A lone tyrosine stands out in this binding site, on a strand beside a helix rich in glutamate and alanine. It belongs to the target, a DUF1905 domain-containing protein from an Acidimicrobiia bacterium, and the binder was an antibody Fv. Every structure and every change in binding described here came from a computer model, and none was measured.

Target sequence: MTDRDGGAGYSFSGRLFQTETEAAWVFVGLPAEAADEIAEATTPGRGFGSIRVTARIGSTEWQTSLFPSREFGTYLLPIKRAVRERERIDTGESADVWICLIEQ

Starting heavy and light chains: VH: QVQLQQPGAELVRPGASVKLSCKASGYTSTIKNINWFKQRPDQGLEWIGRILRAFRYGHYNQKFKDKAILTVDRSSSTAYMQLSSLTSEDSAVYYCTRHPVDRKTGHYIEYWGQGTSVTVSS VL: DVVMTQTPLSLPVSLGDQASISCRSSQTLTGSNGNDYLHWYLQKPGQSPKLLIYKASNRASGVPDRFSGSGSGTDFTLKISRVEAEDLGVYFCSQTLEFPFTFGGGTKLEIK

In silico complex, binder last:
């Protein structure tokens, strides 16, 4: 919500974590405000729609999808191992994340 | 009670641009996902697109992708639609709306602005 | 784009009559959750559209029970059991299952 956010996309800070069932995957959860907007905006009825995004941490951009999670009550953003290695971040740490919805 | 405030009319010249506003009433209401519609008497209602406030993401009907730009001012609870390169085909009433869905009850609550009548005339 | 076809285009009635309006879609409007994403609106002259029925059969808040919606998949019907003067205007169906959202061409309910 700062001058660096003057354009498209959404910035937030989130803690990196793993789930018990997806030990190879590291995630960050969207804040409730953003998750509610995504849920409201998702086209209902075509199955579970993936929400495609461009994500950025530090200088690294990649494309991925947001996944709904009943367990965590939000959407989860997977953080690829390559991104974590390049940006020198890991589980338990917080990262400043930018996401931008890709045309669906 | 939430209301979406739109100016009543805009008179513009061909080739110009116009920026239409849609403001949530009371300043205590947060603008969120706002949809925009065009209505001409001979063509009914057409969905132009929507703007997601948090993401500043415009999601457009392909037909309007080169005509309309949707934006939001986070500080003033106002959404905007800019229409460019105006022609007589752009003369219409333009509505902003909000379509929240209550996931638990399945109830829809819809808020419609009163519409802005855009007249493109030389 | 999903094409929405309304019939009739004009429906002249006397007050107290039953009215029935049809909407057909070019593809199913049934979502994976079983809901039909078909909605009905009434627009009076000089006013914005007002939601009457959402998801095929659910009346919006404040809508009298003389309005009912039915149908599924590609075929939907709006019925008004006893037409009153306040019901006159143009009725639209719309779909929100697929982008872009699309509307039927309208049915004008008017006095004979």
């Amino acid at each position: 919500m700062t001058d660096r956010d003057g354009g498209a996309g959404y910035s937030f800070s989130g803690r990196l974590f793993q789930t018990e069932t997806e030990a190879a995957w590291v995630f960050v959860g969207l804040p409730a405000e953003a998750a509610d907007e995504i849920a409201e905006a998702t086209t209902p009825g075509r199955g579970f729609g993936s929400i495609r995004v461009t994500a950025r941490i530090g200088s690294t951009e990649w494309q991925t999808s947001l996944f709904p999670s009943r367990e965590f009550g939000t959407y989860l953003l997977p953080i690829k191992r390559a991104v974590r290695e390049r940006e020198r971040i890991d589980t338990g740490e917080s990262a400043d994340v930018w996401i931008c919805l890709i045309e669906q | 009670q939430v209301q979406l405030q739109q100016p009543g009319a805009e008179l513009v010249r061909p080739g110009a641009s116009v920026k239409l506003s849609c403001k949530a009433s009371g300043y205590t209401s947060t603008i969120k996902n706002i949809n925009w519609f065009k209505q001409r008497p001979d063509q009914g209602l057409e969905w132009i697109g929507r703007i997601l406030r948090a993401f500043r993401y415009g999601h457009y009907n392909q037909k309007f992708k080169d005509k309309a730009i949707l934006t939001v001012d986070r500080s003033s609870s106002t959404a905007y639609m800019q229409l460019s390169s105006l022609t007589s085909e752009d003369s219409a009433v333009y509505y902003c709306t909000r379509h929240p869905v209550d996931r638990k009850t399945g109830h829809y609550i819809e808020y419609w602005g009163q519409g802005t009548s855009v007249t493109v005339s030389s | 784009d999903v094409v929405m076809t309304q019939t009739p285009l004009s429906l002249p009635v006397s007050l107290g009559d039953q009215a029935s309006i049809s909407c057909r879609s070019s593809q199913t409007l049934t979502g994976s959750n079983g809901n039909d994403y078909l909605h009905w609106y009434l627009q009076k002259p000089g006013q914005s559209p007002k939601l009457l029925i959402y998801k095929a059969s659910n009346r919006a808040s404040g809508v009298p029970d003389r309005f009912s919606g039915s149908g599924s998949g590609t075929d939907f019907t709006l019925k008004i059991s006893r037409v009153e003067a306040e019901d006159l205007g143009v009725y639209f169906c719309s779909q929100t299952l697929e982008f872009p959202f699309t509307f039927g061409g309208g049915t004008k309910l008017e006095i004979k």

Residues are numbered sequentially along each chain, not by an antibody scheme. At the outset, heavy-chain CDR-H2 lay against the target's Tyr10, the helical stretch from Glu33 to Ala41, and Ile99 and Leu101. The light chain met the stretch from Thr43 to Gly47. Each variant was built on and compared with the best design so far, called the reference, which at first was the starting antibody.

The first variant, light-chain p.Ser32Tyr, was expected to leave binding about the same. In CDR-L1, Ser32 had hydrogen-bonded to the backbone of the target's Gly45 and Gly47, whereas tyrosine simply rested against Gly47. A salt bridge from light-chain Glu98 to target Arg46 also disappeared. Either the new contact made up for these losses or the bonds had contributed little. The reference stayed as it was.

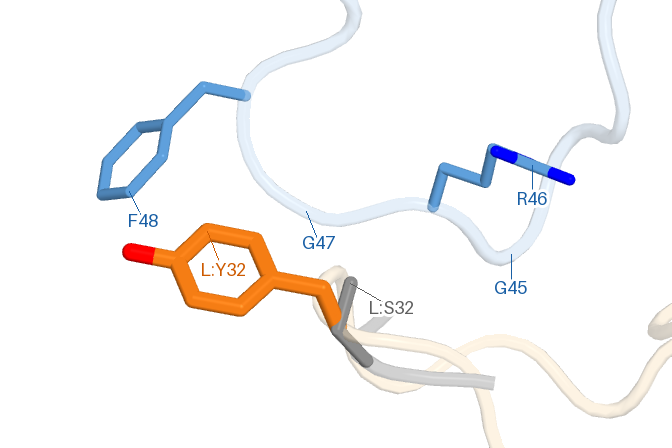
Light-chain p.Ser32Tyr near target Gly45 to Phe48, with the old side chain in gray, the new one in orange and target residues in blue. These views use one predicted model apiece and draw its polar contacts as dashes; the text counts only contacts that most of the models share.

Heavy-chain p.Phe55Gln was expected to hurt badly. This CDR-H2 phenylalanine had nestled among the target's Tyr10, Ala34, Ile38, Ile99 and Leu101, while its backbone hydrogen-bonded to that of Gly9. With glutamine, the model could not place the antibody reliably, so there were no new contacts to read. A polar amide is probably a poor replacement for an aromatic ring in such a greasy pocket, and the variant was dropped.

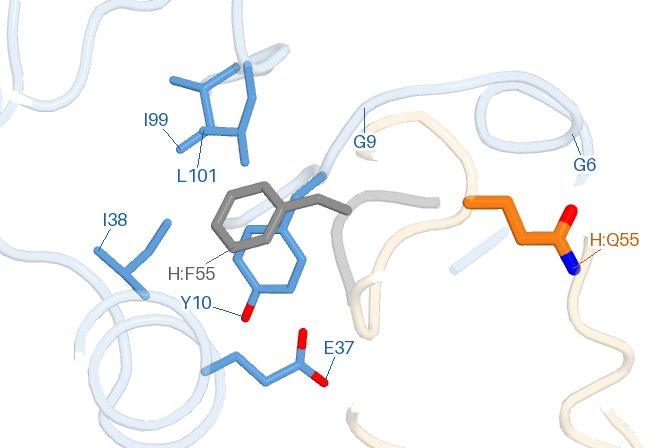
Heavy-chain p.Phe55Gln laid onto the earlier design's pose, with target Gly9, Tyr10, Ile38, Ile99 and Leu101.

At the same position, heavy-chain p.Phe55Val was expected to hurt, though less severely. Valine kept only the contact with target Leu101, and the antibody shifted. Heavy-chain Lys32 gained a salt bridge to target Glu33 and heavy-chain Arg53 took over the backbone bond to Gly9, but residues 53 and 54 lost their backbone hydrogen bonds to target Glu37. Hydrophobic character alone seemed insufficient without the bulk to fill the pocket, so phenylalanine stayed.

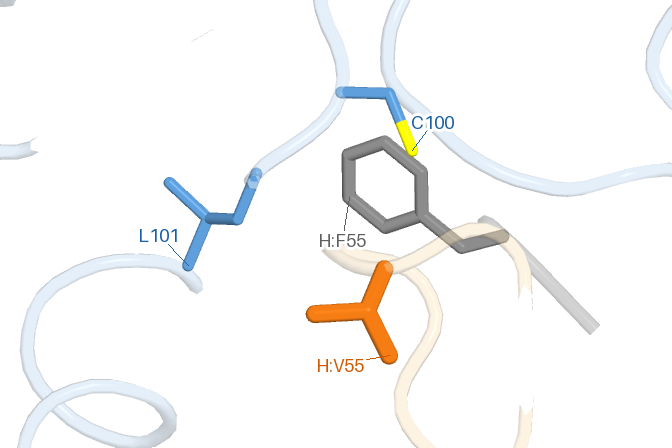
Heavy-chain p.Phe55Val, with the old binder laid onto the new pose beside target Cys100 and Leu101.

Little change in binding was expected from heavy-chain p.Arg53His. Histidine gave up this CDR-H2 arginine's salt bridge to target Glu33 but kept the backbone hydrogen bond to Glu37. Elsewhere, heavy-chain Arg50 and light-chain Leu97 gained hydrogen bonds to the target's backbone, while light-chain Glu98 lost its bridge to Arg46. The Glu33 salt bridge thus appeared replaceable, but nothing was gained overall and arginine remained.

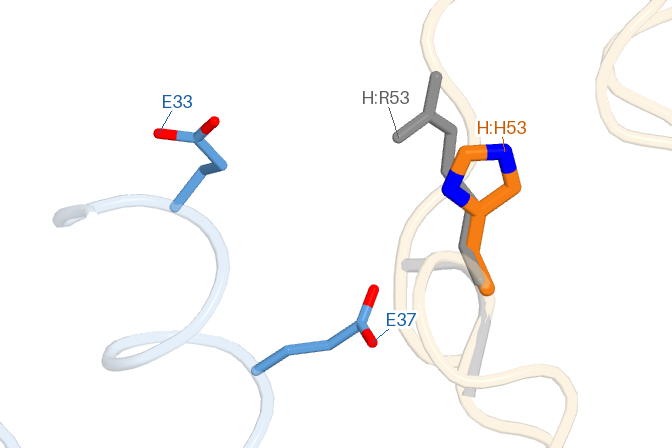
Heavy-chain p.Arg53His with target Glu33 and Glu37.

Light-chain p.Leu97Ala was expected neither to help nor to hurt. The CDR-L3 leucine had leaned on target Gly45, and alanine only grazed Thr43, Gly45 and Arg46. When a side chain can be trimmed this far at no apparent cost, it was probably burying little useful surface. The substitution was not kept.

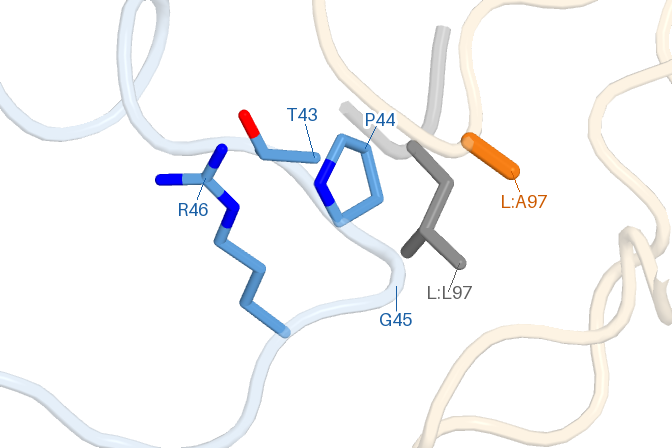
Light-chain p.Leu97Ala beside target Thr43 to Arg46.

For light-chain p.Ser32Thr, expected binding was again essentially unchanged. Threonine has a hydroxyl like serine's, yet it made neither of the hydrogen bonds to target Gly45 and Gly47 and only brushed Pro44 and Gly45. This suggested that those bonds were worth little, perhaps because water could satisfy the same groups. Serine was retained.

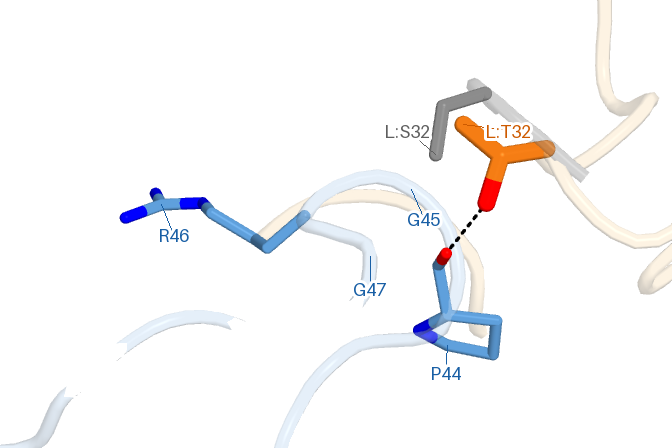
Light-chain p.Ser32Thr beside target Pro44 to Gly47.

Light-chain p.Ser32Arg was expected to make no real difference either. Arginine lost the same hydrogen bonds and made only glancing contact with target Gly47, while heavy-chain Arg56 came to rest against target Gly7. With aromatic, small polar and charged replacements all tolerated, light-chain position 32 looked like a permissive edge of the interface. The starting antibody remained the reference.

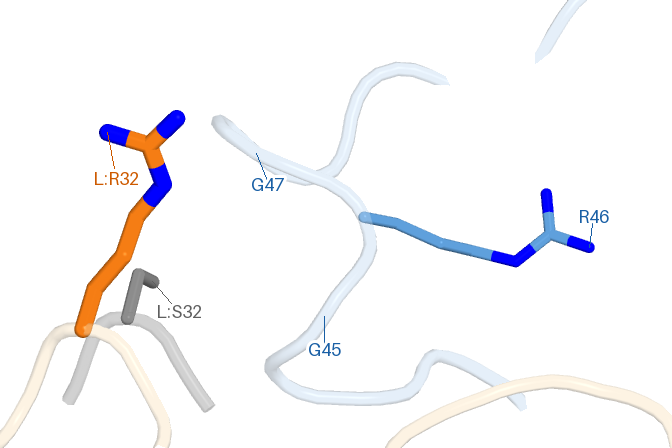
Light-chain p.Ser32Arg with target Gly45, Arg46 and Gly47.

Heavy-chain p.Ala54Leu was expected to help. The CDR-H2 alanine had touched target Tyr10 and made a backbone hydrogen bond to Glu37. Leucine preserved both and extended across Glu33, Ala34 and Glu37, and its neighbor, heavy-chain Phe55, gained a contact and a backbone hydrogen bond with Glu37. Glutamates offer nonpolar carbons below their charged tips, so leucine plausibly filled spare room between the tyrosine and the helix. This variant became the reference.

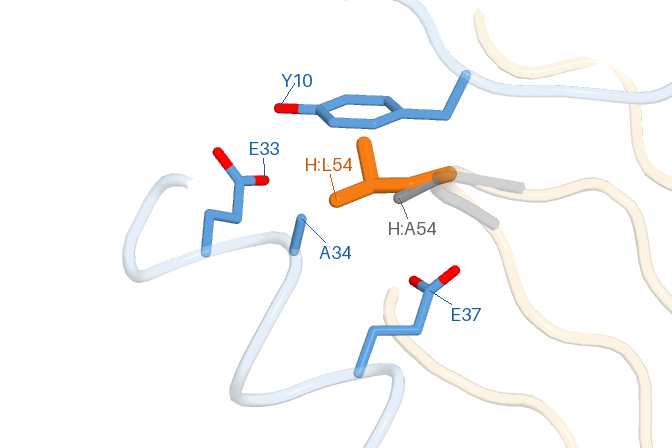
Heavy-chain p.Ala54Leu with target Tyr10, Glu33, Ala34 and Glu37.

From that new reference, heavy-chain p.Leu54Lys was expected to hurt greatly. Where leucine had fitted against the target's Tyr10, Glu33, Ala34 and Glu37, lysine yielded no dependable model of the complex. A positive charge might seem a natural partner for two glutamates, but the likelier reading is that this side chain is partly buried, where a charge is costly. Leucine stayed.

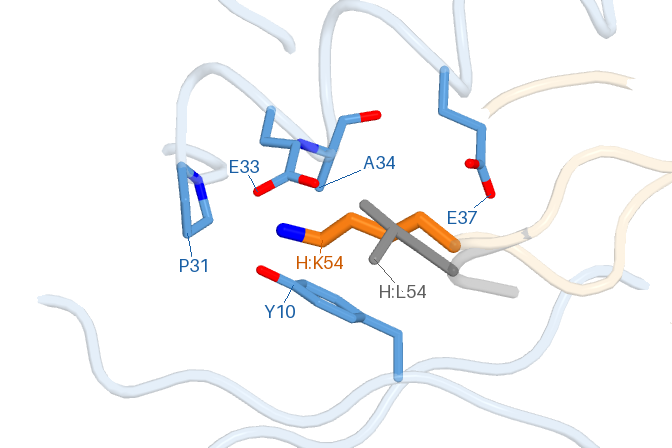
Heavy-chain p.Leu54Lys laid onto the earlier design's pose, with target Tyr10, Pro31, Glu33, Ala34 and Glu37.

Light-chain p.Asp36Asn was expected to be neutral. Neither the aspartate nor the asparagine held a lasting contact with the target from this CDR-L1 position. Removing a negative charge away from the contact surface apparently offered nothing, even against an acidic target, and the variant was set aside.

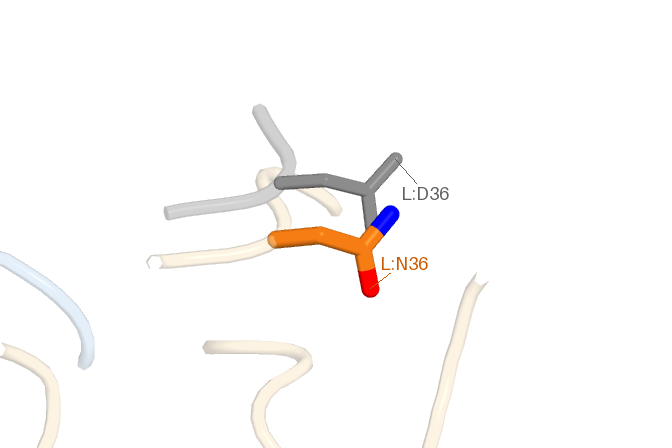
Light-chain p.Asp36Asn, with no target residue close enough to be drawn.

With heavy-chain p.Leu54Gly, binding was expected to be hurt substantially. The backbone hydrogen bond to target Glu37 survived, but all side-chain contact with Tyr10, Glu33, Ala34 and Glu37 vanished. Glycine may also have loosened the loop carrying heavy-chain Phe55. Together with alanine and lysine, it pointed to a position that rewards uncharged, nonpolar bulk, and the reference kept its leucine.

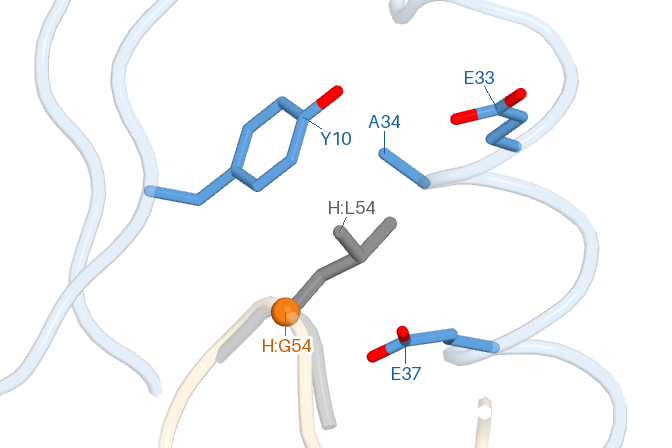
Heavy-chain p.Leu54Gly with target Tyr10, Glu33, Ala34 and Glu37.

Light-chain p.Leu97Gln left expected binding about level. Glutamine lay against target Gly45 just as leucine had. Since both a small residue and a polar one had been tolerated here, the contact seemed to depend little on side-chain chemistry. The substitution was not carried forward.

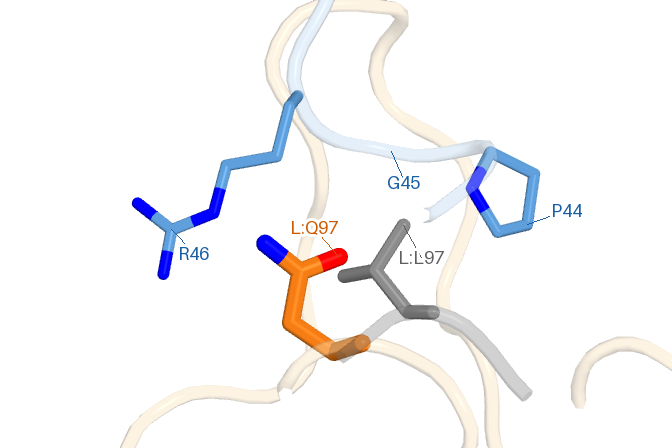
Light-chain p.Leu97Gln with target Pro44, Gly45 and Arg46.

No appreciable effect on binding was expected from heavy-chain p.Lys32Tyr. In the reference, this CDR-H1 lysine had no persistent target contact, and tyrosine merely skimmed Glu37. A salt bridge between heavy-chain Arg103 and target Asp36 was lost. The ring presumably sat too far out to add useful packing, and the reference was unchanged.

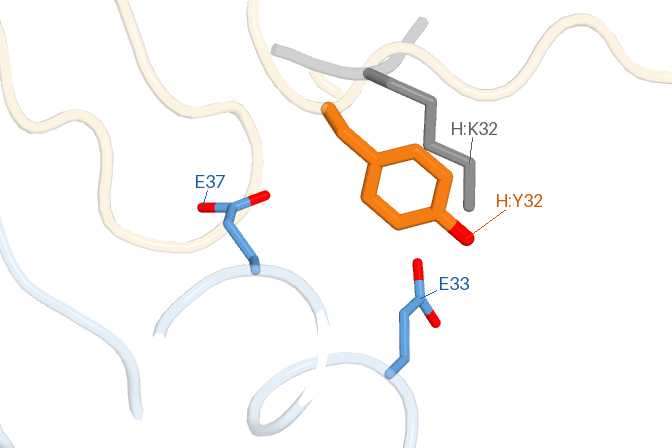
Heavy-chain p.Lys32Tyr with target Glu33 and Glu37.

Heavy-chain p.Arg56Ser was expected to hurt. The CDR-H2 arginine had lain against Gly7 near the target's N-terminus, whereas serine scarcely reached Ala8. A new contact between heavy-chain Arg103 and target Asp36 did not compensate. These modest changes do not fully explain the result, though arginine's reach, or its charge near the acidic N-terminal segment, may have mattered. Arginine was kept.

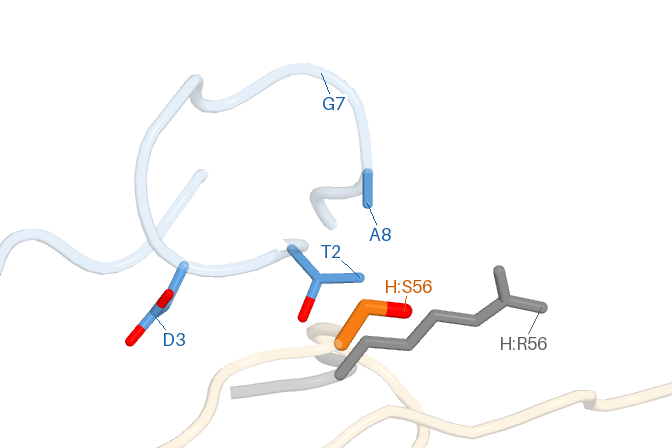
Heavy-chain p.Arg56Ser with target Thr2, Asp3, Gly7 and Ala8.

The model expected light-chain p.Gly31Ala to help. This CDR-L1 glycine had made only faint contact with target Gly45, but alanine settled against Pro44 and Phe48. The pose shifted, bringing light-chain Asn33 onto Phe48 and light-chain Leu97 onto Pro44. The added methyl group seemed to engage a second nonpolar patch, and it may also have steadied the loop. This variant, which still carried heavy-chain Leu54, became the reference.

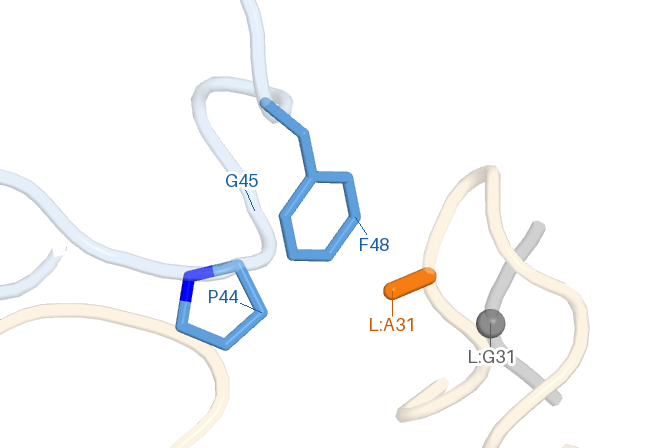
Light-chain p.Gly31Ala with target Pro44, Gly45 and Phe48.

Heavy-chain p.Leu52Glu was expected to hurt considerably. The CDR-H2 leucine had covered the target's Glu37, Glu40 and Ala41, and glutamate retained only Ala41 as the antibody moved. Salt bridges from heavy-chain Arg50 to target Glu40 and from heavy-chain Arg53 to Glu33 both broke. Arg50 instead hydrogen-bonded to the backbone of Ala41, and heavy-chain Val101 met Glu40. Placing a negative charge against an acidic helix probably added repulsion to the loss of packing, and the variant was discarded.

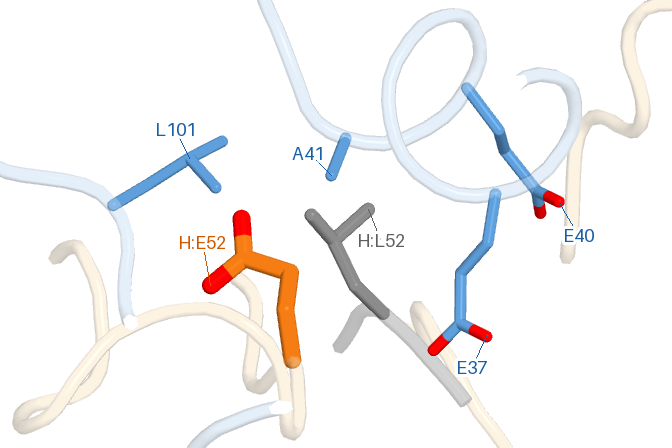
Heavy-chain p.Leu52Glu with target Glu37, Glu40, Ala41 and Leu101.

The best design overall therefore carried heavy-chain p.Ala54Leu / light-chain p.Gly31Ala. It was predicted to bind far better than the starting antibody, although confidence in its modelled interface was only moderate.

Final heavy and light chains: VH: QVQLQQPGAELVRPGASVKLSCKASGYTSTIKNINWFKQRPDQGLEWIGRILRLFRYGHYNQKFKDKAILTVDRSSSTAYMQLSSLTSEDSAVYYCTRHPVDRKTGHYIEYWGQGTSVTVSS VL: DVVMTQTPLSLPVSLGDQASISCRSSQTLTASNGNDYLHWYLQKPGQSPKLLIYKASNRASGVPDRFSGSGSGTDFTLKISRVEAEDLGVYFCSQTLEFPFTFGGGTKLEIK

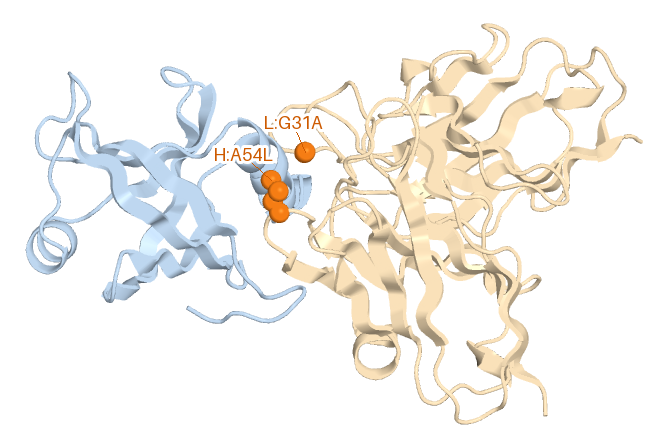
The whole final complex, with the target in pale blue, the binder in pale orange and the side chains that differ from the start as orange spheres.

Against this target, the predictions favored a nonpolar core in heavy-chain CDR-H2. Position 55 needed a large hydrophobic side chain, best phenylalanine among those tried, for the pocket formed by the target's Tyr10, Ala34, Ile38, Ile99 and Leu101. Position 54 favored leucine between Tyr10 and the helix, and position 52 favored leucine over glutamate against Glu37, Glu40 and Ala41. Around this core, arginine was preferred to serine at heavy-chain 56. Heavy-chain Arg50 and His99 paired with target Glu40 in the final model, though neither was tested by substitution.

On the light chain, the predictions favored a small nonpolar side chain at position 31, facing the target's Pro44 and Phe48. Light-chain positions 32, 36 and 97 and heavy-chain positions 32 and 53 tolerated the replacements tried, without gain. The changes to avoid were a smaller or polar residue at heavy-chain 55, glycine or a positive charge at 54, and a negative charge at 52. Despite the target's many glutamates, the predicted gains came from fitting nonpolar side chains to its surface.